User: The target is a DUF3368 domain-containing protein from Bacteroidota.

Target sequence: MLKIVISDTSTLILFQKIEQLDLLEKLYGKVITTPEIADEYGEKLPDWIGIESVSDKKYQEFIETQVDIGEASAIALAKEYKDVFEP

Starting antibody Fv, numbered sequentially along each chain: VH: QVQLVQSGPEVKKPGASVKVSCKASGYTSSKLNISWVRQAPGQGLEWLGWINSALRKTNYAQKFQGRVTMTTDTSTSTASMELRSLRSDDTAVYYCARPRYYVDVYDQDKYGYYLDPWGQGTLVTVSS VL: DIQMTQSPVSLSASVGDRVTITCRASQSIGSKLNWYQQKPGRAPKLLIYYASTLQTGGPSRFSGRGSETEFSLTISSLQPEDFATYYCQQTYSDRYTFGQGTKLEIK

Folding the sequences together gives this model.
């Protein structure tokens, strides 16, 4: 079973600051994020962090009225996985 | 749409310092990344450095190491570049530009950076 | 730092001509090469990134190719608005460097 965790830029920055980015992989196994988060981070992410685009850009744009673009993209991506997965 | 608006032209004497500011508008991220490039009259583009506010990192071109300081103020969406110990050959138009990190979602080994958009430029003239 | 060498430094051409500008890197940079267009008195404008990807909304007459150390920008049929100076830029290293520029003038 694939374990999917959407990481925001603040989480990545926190772990980078304490030099524990590898800990995120150990805790969650498979992590994905968005091109928008990667752009805010501004450096190549570790290979084990997947990057996936949001399909529903209109939903993302709606969320952007309330939070920054990085966070909005992560929220929109997470919703798409919830809409696909049936536990 | 992100737009970068720079401070006005400056005239300085040799030995002085100059600070050029760059304000981002239409930008909703709490993080601000800016690259600085200059162009002397009739010359090509010369990269000075970048600042990444998310990672609190700077990287300066070796030619300018020790003379340049780049800072950001994310509460005002403003980046600044200070060039010290000015010489006449520092006369140039100074540009700020937004570095965009791109990565191919189908092949994450395909990644890189480009500069888009650019500010309008700030003429700095250094003369006695 | 990685040196970027453009050639020619300048060239003259007529509307409708096919033009190719080259850019050579002092070491392999993969495909991490951008092209910018700059008109007099204006800021540079992104044209091509990652060696061959045309910026959204850019004219299809522009194409880029190459990898490692040798790159080219081709304009298939020059238009009056294409007379400008063109710069390549590497972003392989985290200390980005530009070529010296190629000025394209009307003949």
């Amino acid at each position: 079973m694939l374990k999917i965790v959407i990481s925001d830029t603040s989480t990545l920055i926190l772990f980078q600051k304490i030099e524990q980015l590898d800990l995120l992989e150990k805790l969650y196994g498979k992590v994905i994020t968005t091109p928008e988060i990667a752009d805010e981070y501004g450096e190549k992410l570790p290979d084990w962090i997947g990057i996936e685009s949001v399909s529903d850009k209109k939903y993302q744009e709606f969320i952007e009225t309330q939070v920054d673009i990085g966070e909005a993209s992560a929220i929109a991506l997470a919703k798409e996985y919830k809409d696909v997965f049936e536990p | 749409q992100v737009q970068l608006v720079q401070s006005g032209p400056e005239v300085k004497k040799p030995g002085a310092s100059v600070k050029v500011s760059c304000k981002a508008s239409g930008y909703t991220s709490s993080k601000l990344n800016i690259s600085w490039v200059r162009q002397a009259p009739g010359q090509g583009l010369e990269w000075l450095g970048w600042i990444n506010s998310a990672l609190r990192k700077t990287n300066y071109a070796q030619k300018f190491q020790g003379r340049v300081t780049m800072t950001t103020d994310t509460s005002t969406s403003t980046a600044s570049m200070e060039l010290r110990s000015l010489r006449s050959d520092d006369t140039a138009v100074y540009y700020c530009a937004r570095p965009r990190y791109y990565v191919d979602v189908y092949d994450q080994d395909k990644y890189g950076y480009y500069l888009d958009p650019w500010g309008q430029g700030t003429l700095v003239t250094v003369s006695s | 730092d990685i040196q970027m060498t453009q050639s020619p430094v300048s060239l003259s051409a007529s509307v409708g001509d096919r033009v190719t500008i080259t850019c050579r890197a002092s070491q392999s940079i993969g495909s991490k090469l951008n092209w910018y267009q700059q008109k007099p008195g204006r800021a540079p404008k992104l044209l091509i990134y990652y060696a061959s990807t045309l910026q959204t909304g850019g004219p299809s007459r522009f194409s880029g190719r190459g990898s490692e150390t040798e790159f080219s920008l081709t304009i298939s049929s020059l238009q009056p608005e294409d007379f400008a100076t063109y710069y390549c830029q590497q972003t392989y290293s985290d200390r980005y460097t530009f070529g010296q520029g190629t000025k394209l003038e009307i003949k």

Advisor: Every structure and binding effect here is a computed prediction, not a measurement.

User: What happens with heavy Tyr101 to Ile and Val105 to Leu?

Advisor: In CDR-H3, Tyr101 lies against target Ala38, Asp39 and Gly42 through Lys44, its backbone hydrogen-bonding to Asp39. Val105 touches target Ile51. Predicted affinity falls sharply, and no reliable pose emerges. Ile may not replace a broad ring, or Leu may crowd Ile51.

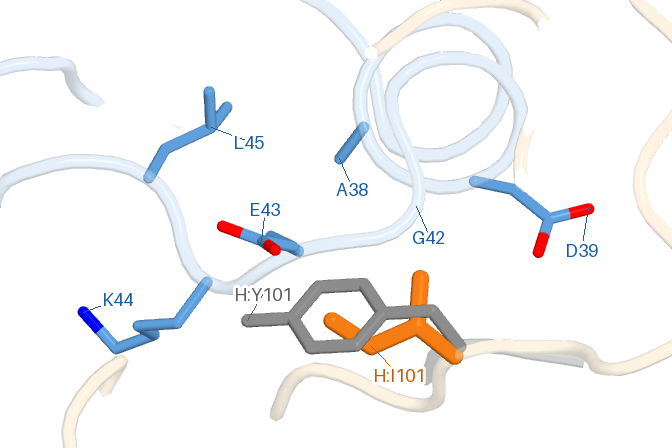
Heavy Tyr101 to Ile near target Asp39 and Gly42, with the old side chain gray, the new orange and the target blue. The close-ups each come from a single predicted structure, whose polar contacts are dashed; the text counts only contacts that most of the models share.

User: And heavy Ser29 to Leu with Tyr101 to Phe?

Advisor: Ser29, in CDR-H1, hydrogen-bonds to target Glu40, while Tyr101 covers the Ala38–Lys44 patch. Predicted binding is stronger, making this the incumbent. Leu29 only grazes target Asp68 and Ile69, and Phe101 keeps Tyr's contacts. The hydroxyl seems dispensable, though the contacts don't explain the gain.

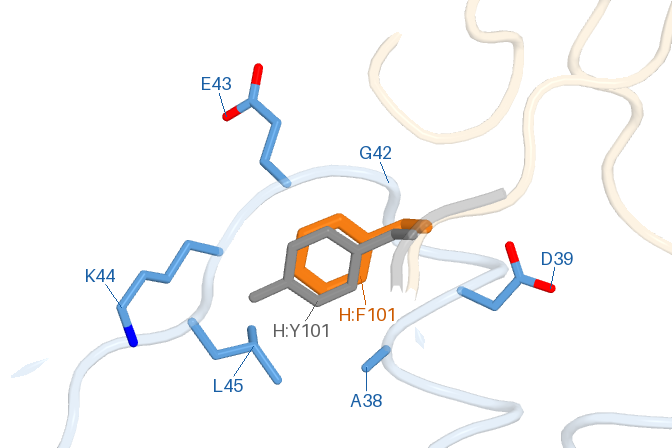
Heavy Tyr101 to Phe beside target Ala38, Asp39 and Gly42.

User: What about heavy Lys31 to Tyr, Asp107 to Asn and Gln108 to Arg?

Advisor: Lys31 touches target Glu40, and Asp107 has no stable contact. Gln108 hydrogen-bonds with target Lys44, Ile49 and Ile51. Predicted affinity rises, and all three carry forward. Tyr31 spreads across target Thr9, Ile13 and Glu40, while heavy Ala54 gains Ile13. Arg108 hydrogen-bonds to the target backbone at Leu45, Pro46, Asp47 and Ile49, despite Lys44's nearby positive charge. Broader packing and Arg's fit to backbone carbonyls could both contribute.

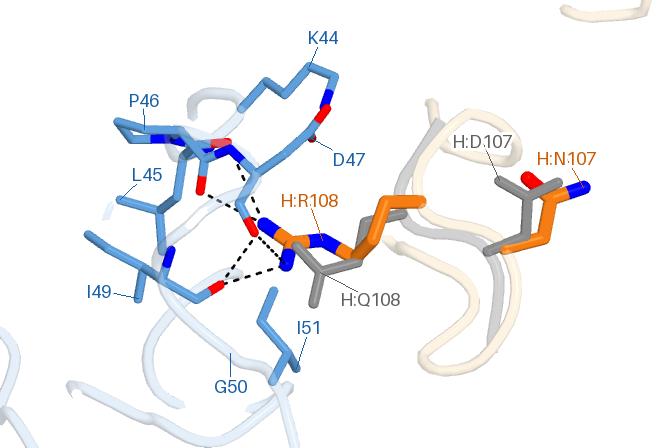
Heavy Gln108 to Arg and Asp107 to Asn by the target's Lys44–Ile51 stretch.

User: Heavy Tyr31 to Lys, Pro99 to Leu and Phe101 to Glu?

Advisor: Both rings pack against the target, and Pro99 brushes target Asp39. Predicted binding is far weaker, without a dependable pose. Losing both rings and placing Glu near target Asp39 and Glu43 are plausible causes.

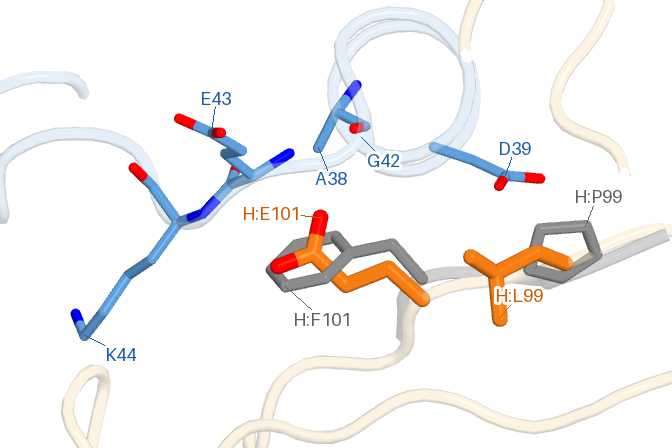
Heavy Phe101 to Glu and Pro99 to Leu, overlaid on the earlier pose near target Asp39 and Glu43.

User: How about heavy Pro99 to Asn and Tyr106 to Asp, plus light Gly30 to Ser?

Advisor: Only Pro99 reaches the target, just skimming Asp39. Predicted affinity rises, so this variant becomes the incumbent. The new residues add no contacts, but heavy Tyr27 regains a contact with target Ile69. The effect may be indirect, through loop shape.

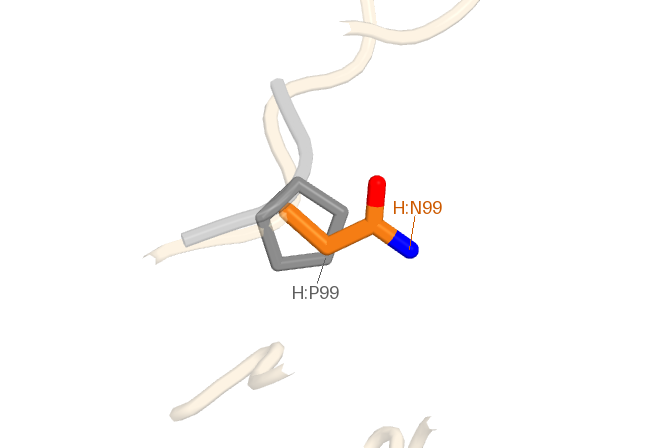
Heavy Pro99 to Asn, with no target residue close enough to draw.

User: Next, heavy Thr28 to Ser, Arg108 to Ser and Tyr111 to Ser?

Advisor: Thr28 rests on target Asp68, Arg108 grips the target's Lys44–Ile51 loop, and Tyr111 lies against Lys44. Predicted binding is weaker. The serines barely reach the target, and a new salt bridge from heavy Asp109 to target Lys44 apparently cannot compensate.

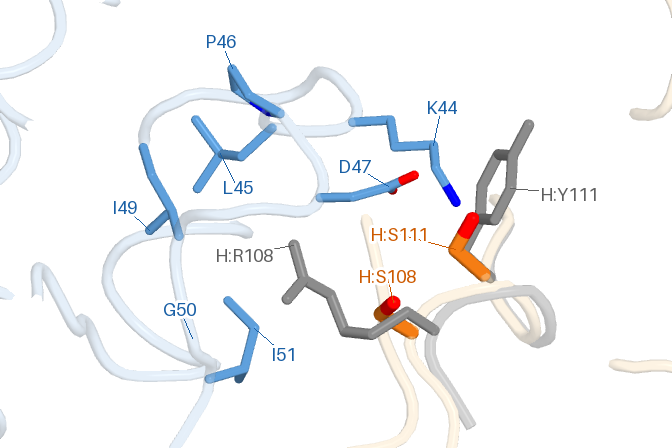
Heavy Arg108 to Ser and Tyr111 to Ser near target Lys44 and Asp47.

User: What do light Ser31 to Asn and Gln55 to His do?

Advisor: Neither original residue holds a target contact. Predicted affinity falls. The replacements make no stable contact either, leaving the drop unexplained.

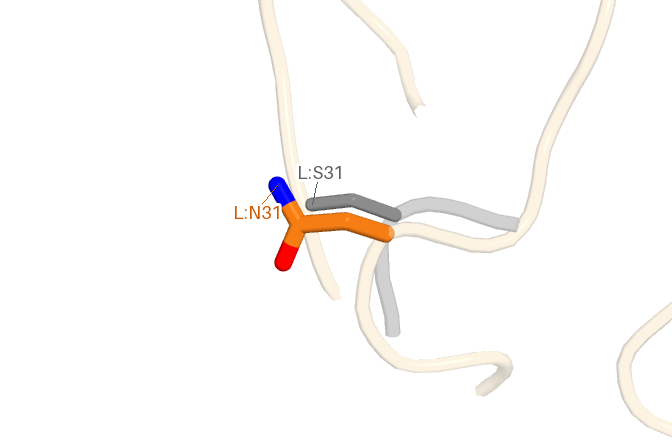
Light Ser31 to Asn, with no target residue within drawing range.

User: And heavy Leu32 to Pro and Gly112 to Thr, with light Ser31 to Asn?

Advisor: None of these positions steadily touches the target. Predicted binding is about unchanged, and the incumbent stays. Heavy Thr28 and Tyr31 gain hydrogen bonds to target Ile69 and Ser10, respectively, while heavy Arg108 loses its bond to Lys44. Such shifts may roughly cancel.

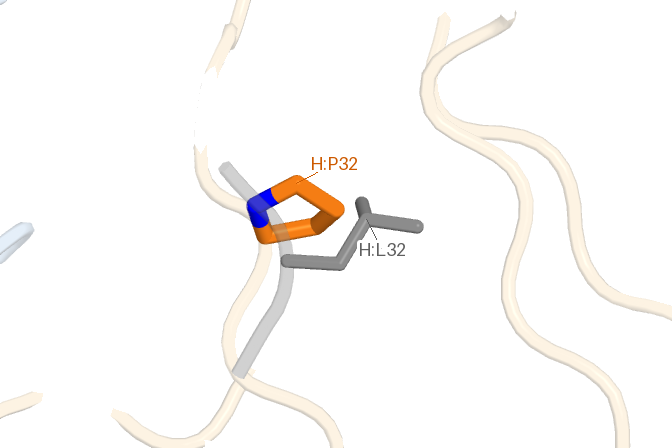
Heavy Leu32 to Pro, with no target residue near enough to show.

User: Heavy Tyr31 to Arg, Arg108 to Asn and Tyr113 to Gly?

Advisor: Tyr31 covers target Thr9, Ile13 and Glu40, Arg108 binds the loop backbone, and Tyr113 packs on target Gly42 and hydrogen-bonds to its backbone. Predicted affinity falls steeply. Arg31 forms a salt bridge with target Asp68 but abandons Thr9 and Ile13. Asn108 scarcely touches and Gly113 loses contact, so the combined losses probably outweigh the bridge.

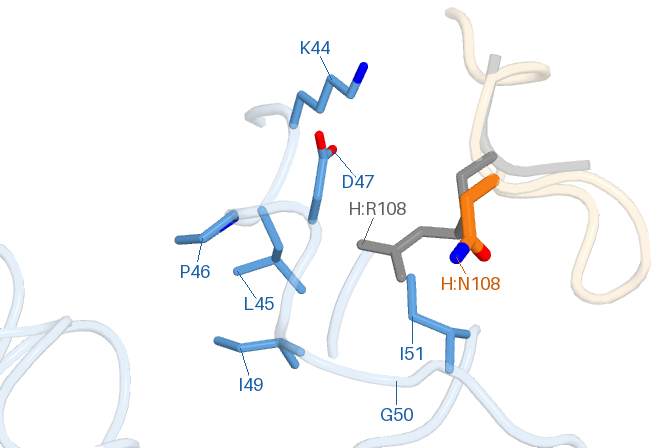
Heavy Arg108 to Asn beside target Lys44 through Asp47.

User: What about heavy Thr28 to Lys, Arg100 to His and Val105 to Gln?

Advisor: Thr28 contacts target Asp68, Arg100 salt-bridges to target Asp39, and Val105 meets target Ile51. Predicted binding is much weaker. Lys28 only grazes Asp68, His100 offers Asp39 just packing and a hydrogen bond, and Gln105 adds hydrogen bonds to target Ser53. The lost charge pair is a likely culprit, though it isn't isolated.

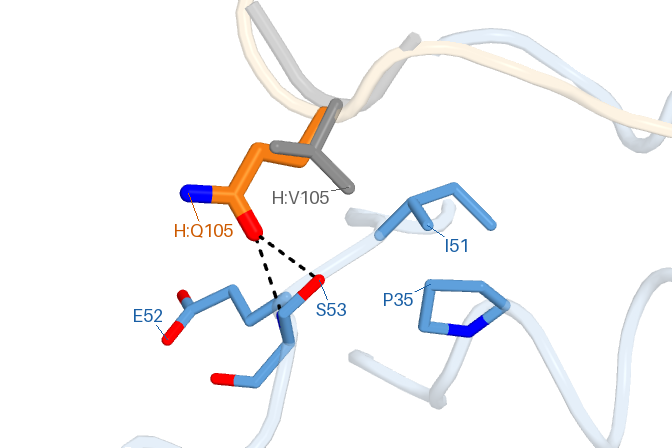
Heavy Val105 to Gln near target Ile51 and Ser53.

User: Then heavy Tyr27 to Trp, Tyr31 to Lys and Phe101 to Tyr?

Advisor: Tyr27 touches target Ile69, Tyr31 the Thr9–Ile13 helix and Glu40, and Phe101 the Ala38–Lys44 patch. Predicted affinity falls. Trp27 shifts to target Glu64 and Thr65, and Lys31 makes only glancing contact. Tyr101 keeps Phe's contacts, which points toward the CDR-H1 substitutions.

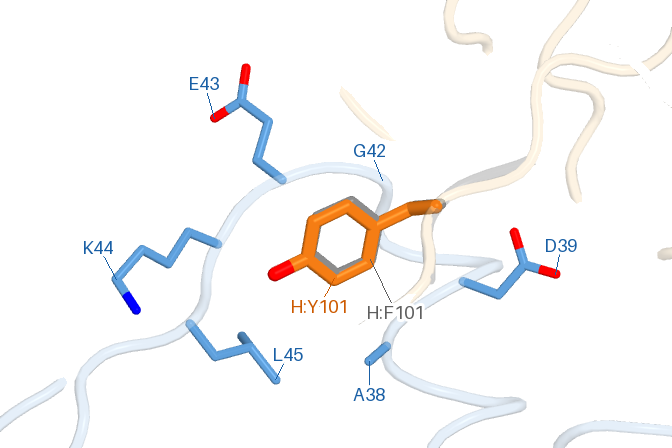
Heavy Phe101 to Tyr beside target Asp39, Gly42 and Glu43.

User: Heavy Leu29 to Tyr, Lys57 to Asp and Asn99 to Lys?

Advisor: Leu29 skims target Asp68 and Ile69, Asn99 skims Asp39, and Lys57, in CDR-H2, salt-bridges to target Glu43. Predicted binding is far weaker, and no pose is trustworthy. Asp57 would turn attraction into repulsion, and Tyr29 may be too bulky.

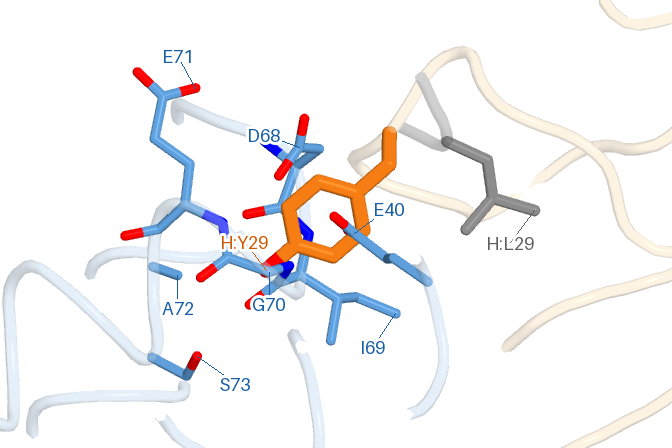
Heavy Leu29 to Tyr, superimposed on the earlier pose near target Asp68 and Ile69.

User: How do heavy Ala54 to Glu, Leu55 to Asn and Val105 to Leu fare?

Advisor: Ala54 packs against target Ile13, Leu55 against Tyr41 and Glu43, and Val105 against Ile51. Predicted affinity falls heavily, leaving no credible pose. Polar replacements may spoil the nonpolar packing of CDR-H2. Leu105 is also suspect, since the other variant carrying it lost its pose too.

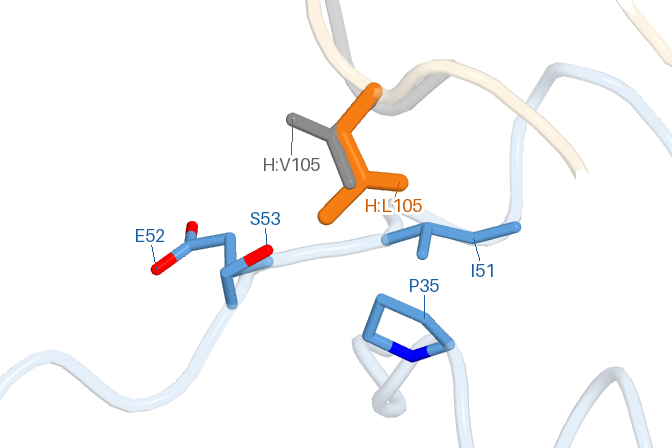
Heavy Val105 to Leu, placed on the earlier pose near target Pro35 and Ile51.

User: And heavy Leu29 to Pro, Tyr31 to Glu and Tyr113 to Phe?

Advisor: Leu29 brushes target Asp68 and Ile69, Tyr31 spans Thr9, Ile13 and Glu40, and Tyr113 bonds to Gly42. Predicted binding is much weaker. Pro29 loses contact, Glu31 faces the like-charged Glu40, and Phe113 still packs but has no hydroxyl for hydrogen bonding. Repulsion and lost contacts probably add up.

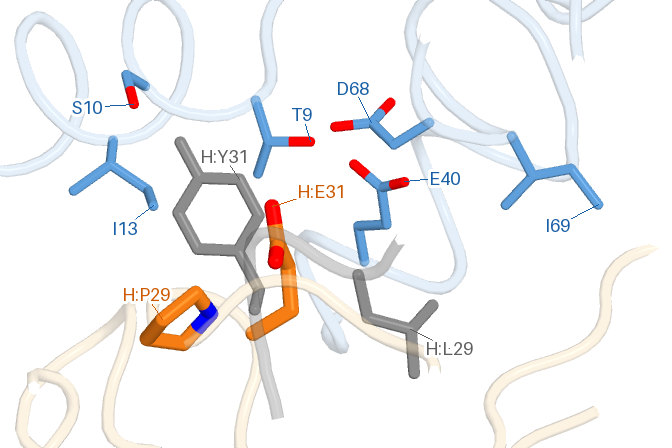
Heavy Tyr31 to Glu and Leu29 to Pro near target Ile13, Glu40 and Asp68.

User: What of heavy Asn52 to Gln, Tyr111 to Leu and Tyr113 to Pro?

Advisor: Asn52 and Tyr113 hydrogen-bond to the target backbone at Tyr41 and Gly42, respectively, while Tyr111 rests on Lys44. Predicted affinity falls markedly. Both bonds vanish, Leu111 hardly reaches Lys44, and heavy Phe101 loses target Ala38, Glu43 and Lys44. These neighbors may help seat that ring.

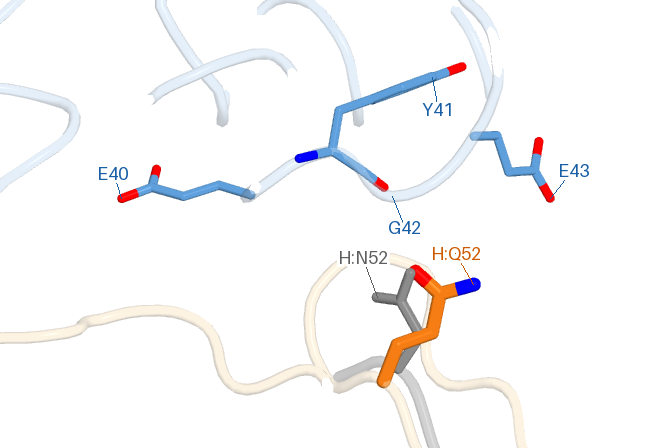
Heavy Asn52 to Gln beside target Tyr41, Gly42 and Glu43.

User: Heavy Tyr31 to Lys, Val105 to Tyr and Arg108 to Ser?

Advisor: Tyr31 covers target Thr9, Ile13 and Glu40, Val105 touches Ile51, and Arg108 holds the loop backbone. Predicted binding is far weaker. Lys31 retains only Thr9, Tyr105 finds nothing beyond Ile51, and Ser108 bonds only to target Asp47. Thinner contact at both ends of the site likely accounts for it.

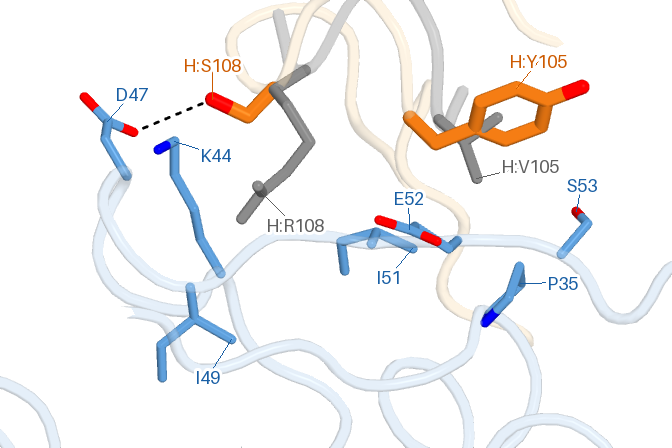
Heavy Arg108 to Ser and Val105 to Tyr near target Asp47 and Ile51.

User: Which design is best overall?

Advisor: The fifth variant, carrying heavy Leu29, Tyr31, Asn99, Phe101, Asp106, Asn107 and Arg108, plus light Ser30. Its predicted binding is far stronger than the starting design's, with moderate confidence in the interface.

Its sequence: VH: QVQLVQSGPEVKKPGASVKVSCKASGYTLSYLNISWVRQAPGQGLEWLGWINSALRKTNYAQKFQGRVTMTTDTSTSTASMELRSLRSDDTAVYYCARNRFYVDVDNRDKYGYYLDPWGQGTLVTVSS VL: DIQMTQSPVSLSASVGDRVTITCRASQSISSKLNWYQQKPGRAPKLLIYYASTLQTGGPSRFSGRGSETEFSLTISSLQPEDFATYYCQQTYSDRYTFGQGTKLEIK

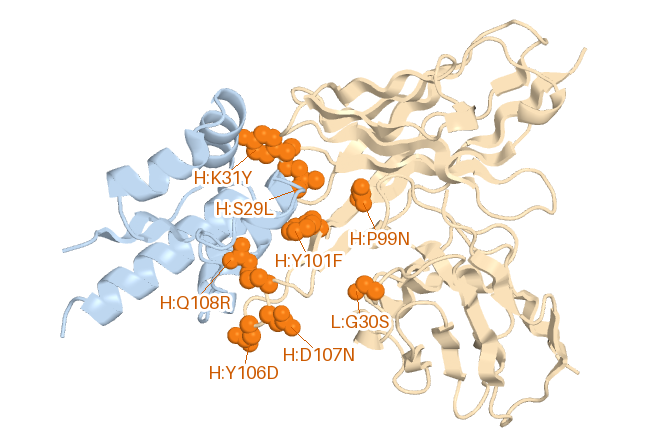
The final complex, with the target pale blue, the binder pale orange and side chains that differ from the start as orange spheres.

User: What does this target want from a binder?

Advisor: The heavy chain carries the modelled interface. Substitutions always came in groups, so individual roles are inferred. The predictions favor aromatic rings at heavy 31, over target Thr9, Ile13 and Glu40, and at heavy 101, over the Ala38–Lys44 patch. They favor positive charges at heavy Arg100 and Lys57, facing target Asp39 and Glu43, and a long hydrogen-bond donor, heavy Arg108, for the target's Leu45–Ile49 backbone.

Around these, they favor keeping heavy Asn52 and Tyr113 for backbone hydrogen bonds, Tyr111 against target Lys44, and nonpolar Ala54, Leu55 and Val105 for packing. They disfavor acids at heavy 31, 57 and 101, short side chains at 108, larger ones at 105, and trading broad packing for an isolated salt bridge.